# Minibinder variants against the PO24 protein of Nephila pilipes

The target, PO24 (possibly a single domain of the protein): MVLTKKSGEVFVIDFTVAFEDRLTSFANARQGKIDKYLPIVEHLRREGKVAHVDAIVVGSLGSWDPSNDAALAQMGVSKKYAKLMRKLICLDTIRWSRDIYIQHLTDKKQY

The starting minibinder, 71 residues long: HAEITVFRREGRRTVRLRADSGKTVEMVVVRDGDTITVRVGDDYTLVFDARSPNRRFLLILAFVLSLQVVN

Here is the predicted structure of the unmutated complex.
Amino acid sequence: MVLTKKSGEVFVIDFTVAFEDRLTSFANARQGKIDKYLPIVEHLRREGKVAHVDAIVVGSLGSWDPSNDAALAQMGVSKKYAKLMRKLICLDTIRWSRDIYIQHLTDKKQY
Amino acid sequence: HAEITVFRREGRRTVRLRADSGKTVEMVVVRDGDTITVRVGDDYTLVFDARSPNRRFLLILAFVLSLQVVN
């Protein structure tokens, strides 16, 4: 994703899902996305733009990487709305799992 | 506490939010091939791949930004 603010400031941000099996799994996933997109940001900086690279990392079970808060703050998301975004993302992950389970039950209900 | 109105046209969706203060913002979603562009009023433009497996999270971010802008 490329986010551009009214000021012209650019954020190259990717979302990724990682397993919650290790704390280093989130850091590794984040660094992987940073490394992947850093050349684009370096190109933008050479053109004189203010540009940033980061990632939003979410666990497959709906957990939130604390480092996401710094990324959101840098994009201009207030602490209040960062908390709302965390809730919506975690609920969406849980809903997806429940929707698949309910869909299986509903398909079997056709008897 | 925002009032939400959704308008649909071919390839374009507009979500209008109205706060209790009466302030409004429009979130305009346009798909052109494999590219989705989301405008949040005049304050943000988001561009991403329509095939992204995480496009729902990207749309959630756009919605949260719209709520912040309108309030």

The site combined a strand edge with a neighbouring, mostly helical surface. Binder strand 5 paired with the target's N-terminal strand, with backbone hydrogen bonds from binder D43, T45 and V47 to target K6, T4 and V2. Binder helix 1 lay across the largely hydrophobic target residues M1, F15, V17, Y81, M85, L88 and I89. Target D92 and R95 gave one end of this surface a charged rim, while the target loop from G76 to S78 offered hydrogen bonds at the other.

All structures and effects described here were computed, by predicting each complex and scoring its interface, and none was confirmed by experiment.

## The approach to helix 1 and the paired strand

The replacement R56K left predicted affinity about where it was in the starting design. In binder helix 1, arginine had formed a salt bridge with target D92. The shorter lysine lost that bridge and sat near the like charge of target R95, so this particular ion pair seemed to contribute little.

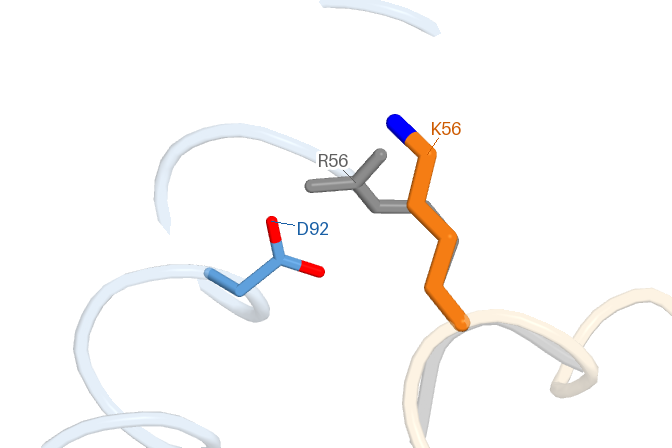
Binder R56K beside target D92, with the old side chain in gray, the new one in orange and the target in blue. These views use one predicted model apiece and draw its polar contacts as dashes; the text counts only contacts that most of the models share.

N54Q, in the binder loop before helix 1, also ranked level with the start. Asparagine had rested against target F15 and hydrogen-bonded to its backbone. Glutamine, longer by one methylene, kept the packing and gave up the hydrogen bond at no evident cost.

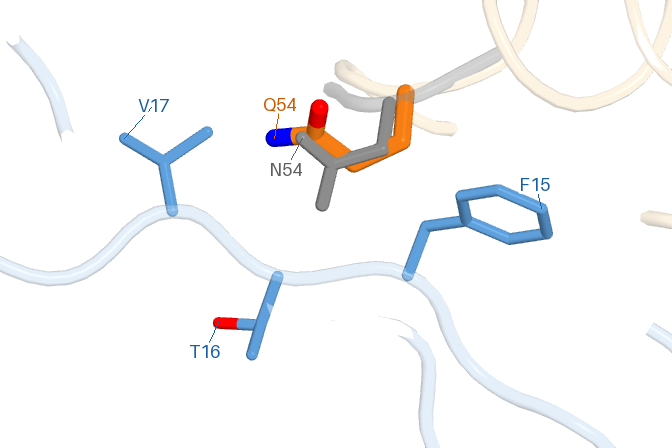
Binder N54Q with target F15, T16 and V17.

On strand 5, the predicted effect of Y44F was neutral. Both rings lay against target L3 and K5, which suggested that the tyrosine hydroxyl added little to this contact.

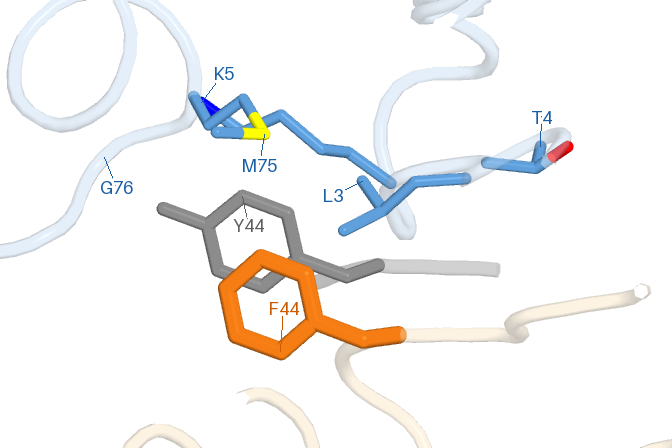
Binder Y44F with target L3, T4, K5, M75 and G76.

N54V was predicted neither to strengthen nor to weaken binding. Valine stayed against target F15, although its side chain cannot make asparagine's hydrogen bond. As with glutamine, that bond appeared dispensable.

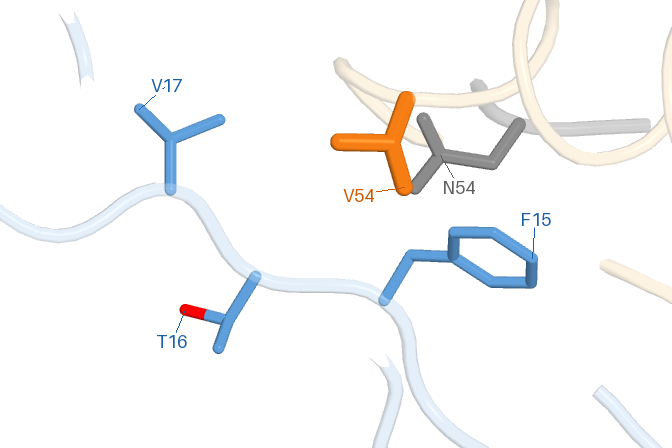
Binder N54V near target F15, T16 and V17.

The T45N variant ranked about the same as the start. Threonine and asparagine both paired with target T4 through the main chain, an interaction that can survive a side-chain change as long as the strand keeps its shape.

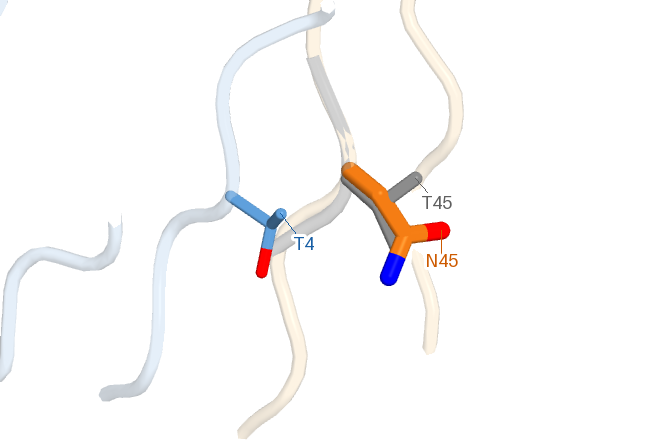
Binder T45N across from target T4.

Y44S made no appreciable difference to predicted affinity, so the starting design remained the best so far. The small serine still met target K5 but no longer reached target L3, while binder D43 gained a salt bridge with K5. The gain may have offset the loss, or neither may have mattered much.

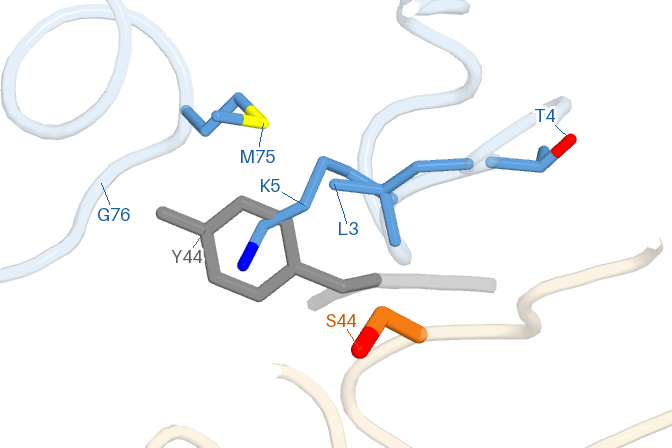
Binder Y44S with target L3, T4, K5, M75 and G76.

## Helix 1, the charged rim and the strand end

With F57K, predicted affinity increased, and the variant became the best design so far. In helix 1, phenylalanine had contacted target F15, V17 and I89. Lysine kept F15 and I89, exchanged V17 for T93 and formed a salt bridge with target D92. It plausibly suited this boundary because its methylenes could cover hydrophobic surface while its amine reached the acid. Elsewhere, binder V64 gained contact with target L84, and binder R56 came near the like charge of target R95.

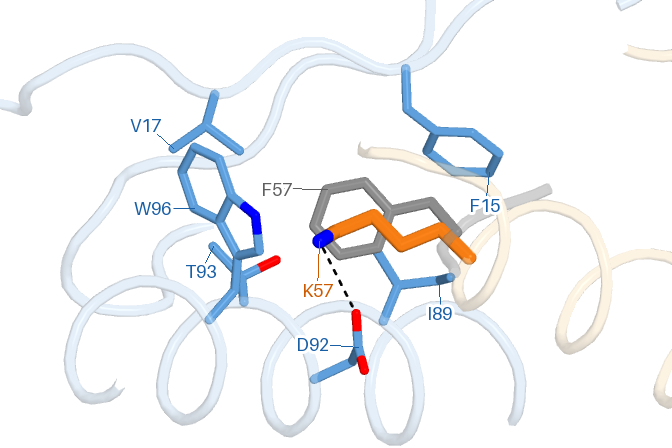
Binder F57K among target F15, V17, I89, D92, T93 and W96.

E10P, D43E, L58Q and V69L, made together, were predicted to strengthen binding further, and all four were carried forward. Binder positions 10, in a loop, and 69, in helix 1, had no consistent target contact before or after. Binder Q58 lay against target M1 and F15, as leucine had. Binder E43 kept its backbone bond to target K6 and also packed against that residue, while binder D42 gained a salt bridge to it. The new contacts thus centred on K6, but this variant could not assign the benefit to any one replacement.

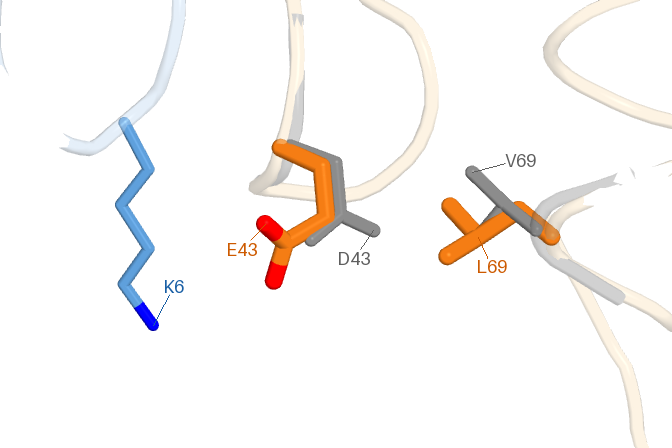
Binder D43E and V69L, shown with target K6.

I60V ranked alongside the new best design so far. Isoleucine in helix 1 had touched target L88, I89 and D92. The smaller valine lost D92 but kept both hydrophobic partners, which was apparently sufficient.

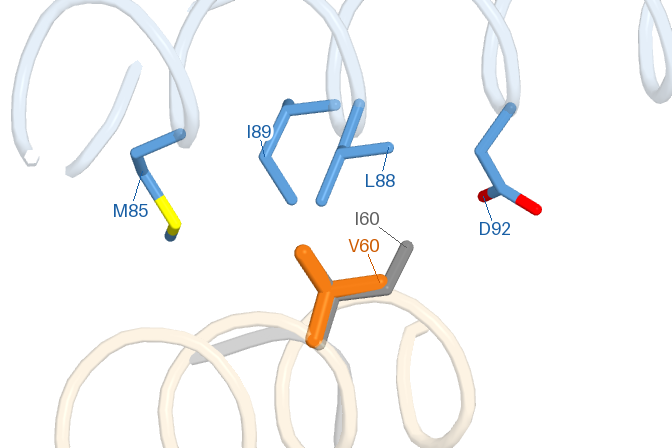
Binder I60V with target M85, L88, I89 and D92.

Predicted affinity decreased with K57G, and lysine was retained. Glycine only grazed target F15, M85 and I89, giving up lysine's packing against F15, I89 and T93 and its salt bridge to D92. Binder V64 also lost target L84. The missing side chain was a likely cause, and glycine's flexibility may have loosened the helix as well.

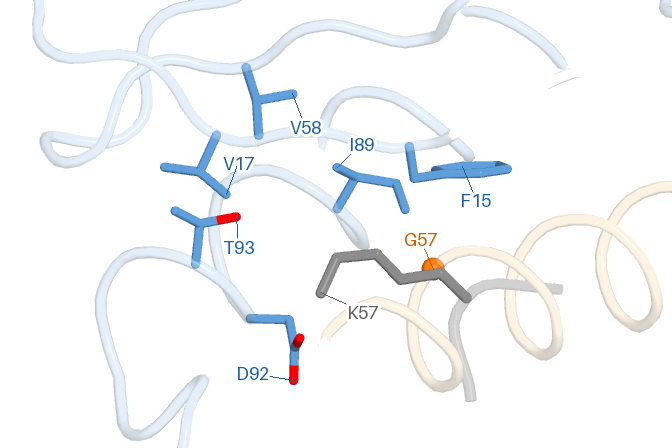
Binder K57G with target F15, V17, V58, I89, D92 and T93.

E43D, which restored the starting residue on strand 5, had a neutral predicted effect. The backbone bond to target K6 survived, but the packing against K6 and its salt bridge with binder D42 disappeared. Those contacts were therefore unlikely to explain the earlier gain from four replacements. E43 stayed in the design.

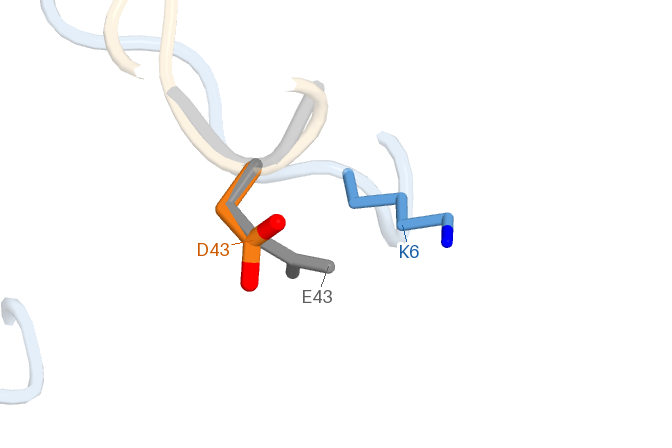
Binder E43D next to target K6.

## The binder's N-terminus

A2T was superior by the score and became part of the best design so far. Neither alanine nor threonine at this binder loop position made a lasting contact with the target, so the contacts did not explain the improvement.

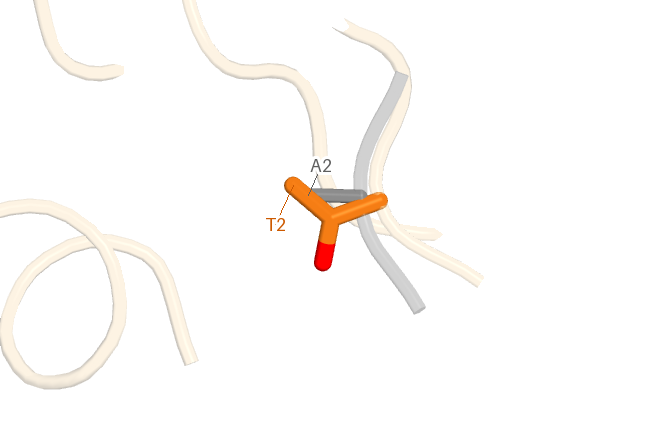
Binder A2T, with no target residue close enough to be drawn.

## The hydrophobic face and the strand edge

I60F left the ranking essentially unchanged. The ring kept isoleucine's contacts with target L88 and D92 and met M85 in place of I89. Meanwhile, binder D42 stopped packing against target K6, and binder L61 lost target F15. The site seemed to accommodate the extra bulk without profiting from it.

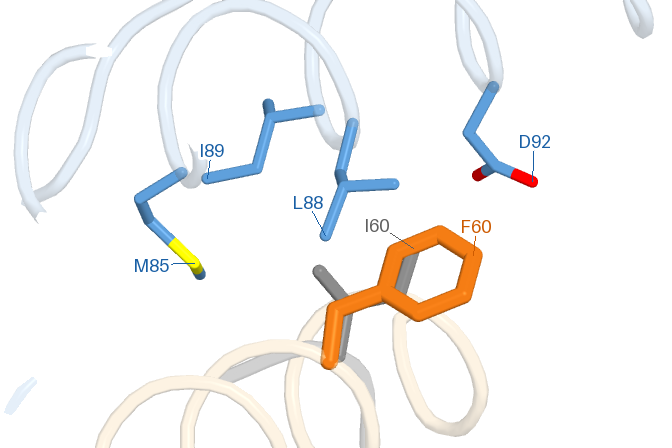
Binder I60F with target M85, L88, I89 and D92.

The combination of D42A, T45R, L61K and V64L ranked far worse than the best design so far. The complex could not be modelled reliably, so the new contacts were unknown. Previously, binder D42 had formed a salt bridge with target K6, and binder T45 had paired with target T4. On the helix, L61 had covered target M1, F15 and M85, and V64 had met target Y81, L84 and M85. Burying a lysine charge at position 61 was a plausible cause, though it was not tested alone.

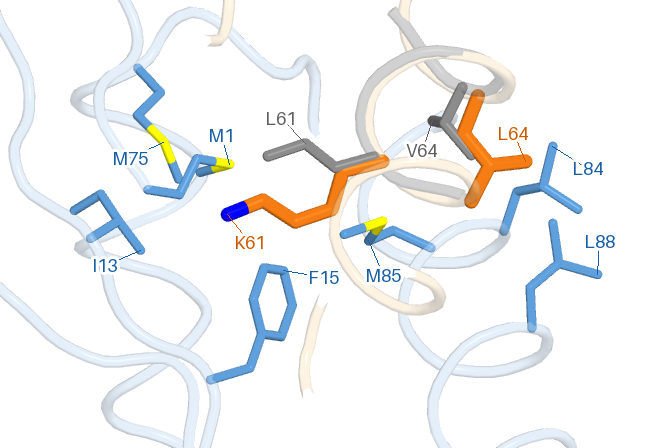
Binder L61K and V64L, laid onto the earlier design's pose, with target M1, I13, F15, M75, L84, M85 and L88.

With D42Q, predicted affinity held steady. The neutral glutamine in this binder loop lost the salt bridge and only brushed target K6, and binder E43 also ceased packing there. Like E43D, this suggested that the ion pair was worth little, as is common where water competes for the charges.

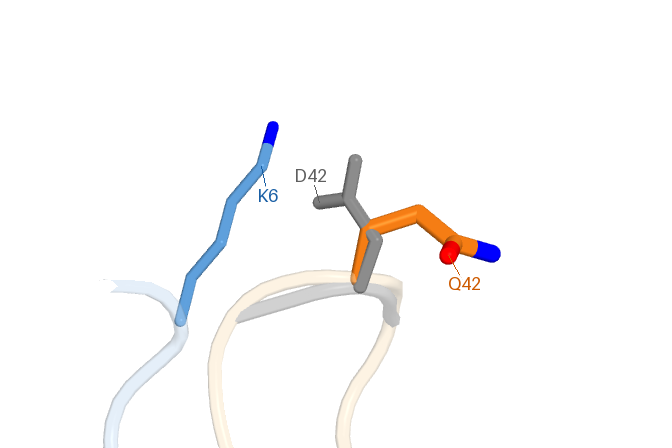
Binder D42Q near target K6.

Y44H was neither superior nor inferior by the score. Histidine preserved tyrosine's contacts with target L3 and K5. Binder L65 gained contact with L3, while binder E43 lost its packing against target K6. Together with phenylalanine and serine, this result marked position 44 as tolerant.

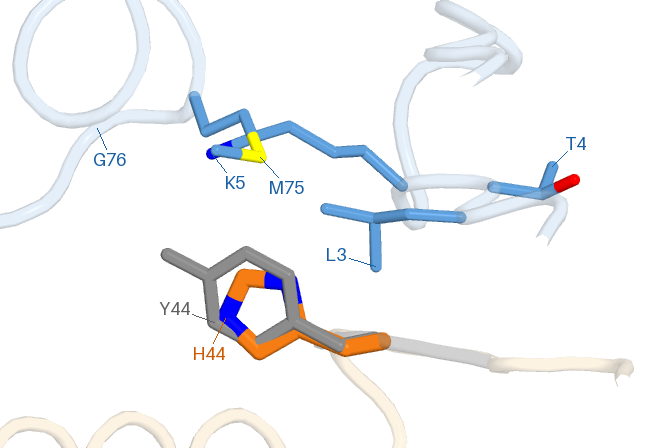
Binder Y44H with target L3, T4, K5, M75 and G76.

L61F produced no clear change in predicted binding. Phenylalanine kept leucine's target partners M1, F15 and M85 and extended to L3, L72 and M75, while binder I60 lost target I89. The hydrophobic pocket appeared to have room for a ring, but touching more residues did not translate into a better rank.

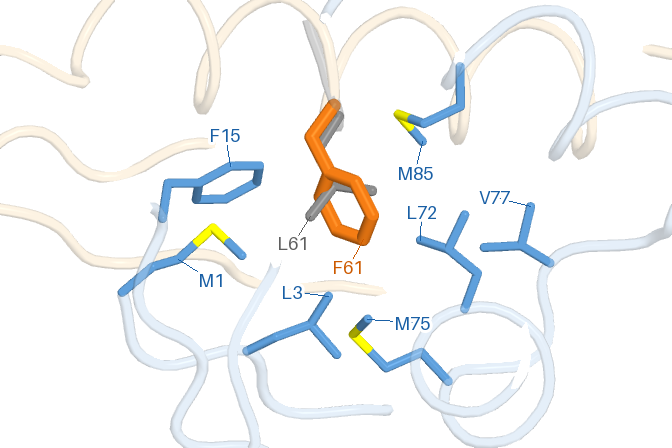
Binder L61F among target M1, L3, F15, L72, M75, V77 and M85.

I60A also ranked level with the best design so far. Of isoleucine's target partners L88, I89 and D92, alanine retained only L88. Binder K57 gained packing against D92, while binder E43 and L61 lost theirs against target K6 and F15, respectively. Since alanine, valine and phenylalanine all matched isoleucine, size seemed to matter little at position 60.

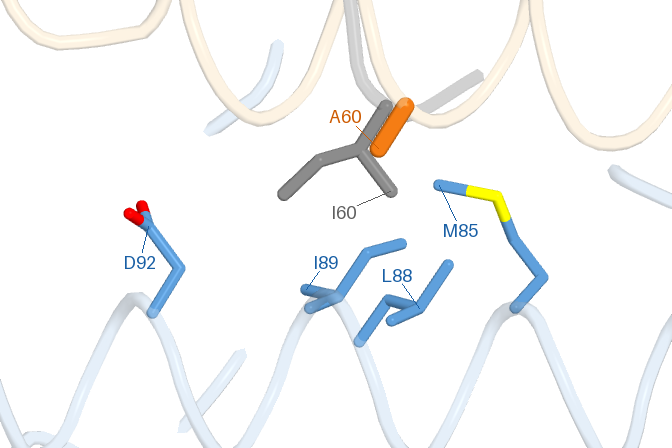
Binder I60A with target M85, L88, I89 and D92.

Together, D42A, N54E, R56H and V64W had a strongly negative predicted effect. Binder A42 and H56 lost the salt bridges to target K6 and D92 and scarcely reached those residues. Binder E54 stayed against target F15 without the backbone hydrogen bond. Binder W64 added target L88 to valine's contacts with Y81, L84 and M85. Elsewhere, binder P53 met target W96, and binder I60 lost target I89.

Each of those polar bonds had been lost harmlessly in an earlier variant. Their combined loss, the new charge at position 54 or crowding by tryptophan might have been responsible, and this variant could not separate these explanations.

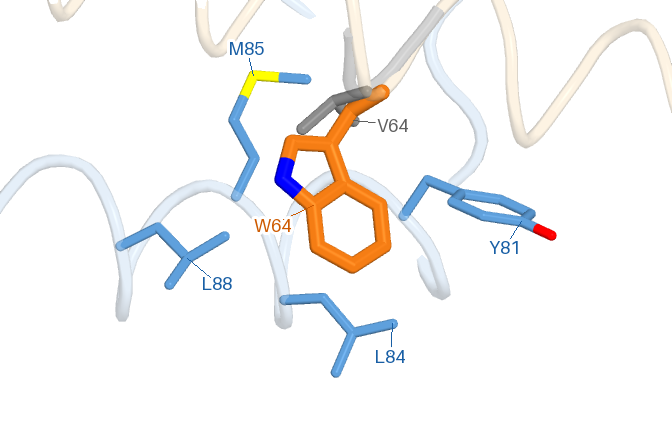
Binder V64W with target Y81, L84, M85 and L88.

## The interface as a whole

The best design overall carried A2T, E10P, D43E, F57K, L58Q and V69L. It ranked far better than the start, and its interface was predicted with confidence.

Its sequence: HTEITVFRRPGRRTVRLRADSGKTVEMVVVRDGDTITVRVGDEYTLVFDARSPNRRKQLILAFVLSLQLVN

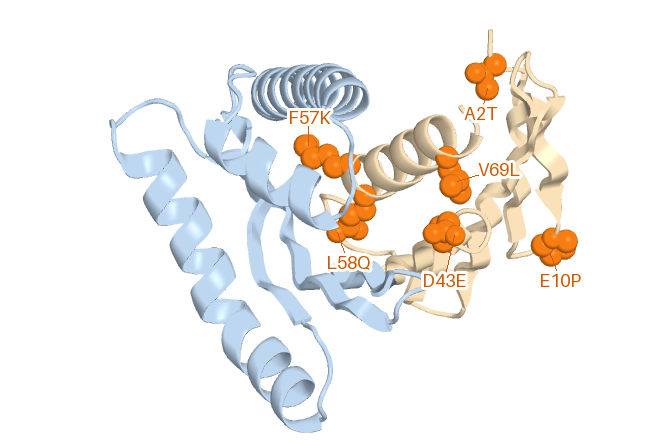
The final complex, with the target in pale blue, the binder in pale orange and the side chains that differ from the start as orange spheres.

The predictions favored a binder that paired with the target's N-terminal strand and laid a helix over the adjoining hydrophobic surface. The clearest side-chain preference was at binder position 57, where lysine ranked above both phenylalanine and glycine. In the final model it packed against target F15, I89 and T93, formed a salt bridge with D92 and hydrogen-bonded to T93. A long side chain with a positive tip appeared to suit this spot.

Along strand 5, binder positions 43, 45 and 47 supplied backbone hydrogen bonds, and the single replacements tried at positions 42 to 45 were all neutral. On the helix, position 61 accepted leucine or phenylalanine, position 60 accepted nonpolar residues of very different sizes, and valine at 64 covered target Y81, L84 and M85. Other contacts were never varied, so their preferences remained open: binder L46 and F48 against target M1, binder L67 against target Y81, and hydrogen bonds from binder Q68 to target G76 and S78 and from binder N71 to target Y81.

The predictions thus favored keeping the strand pairing, lysine at 57 and nonpolar side chains at 60, 61 and 64, with no reward for extra bulk at 60 or 61. They disfavored glycine at 57. They also argued for caution with a charge at 61, tryptophan at 64 or the removal of several polar contacts at once, although each of these appeared only in a variant with multiple replacements.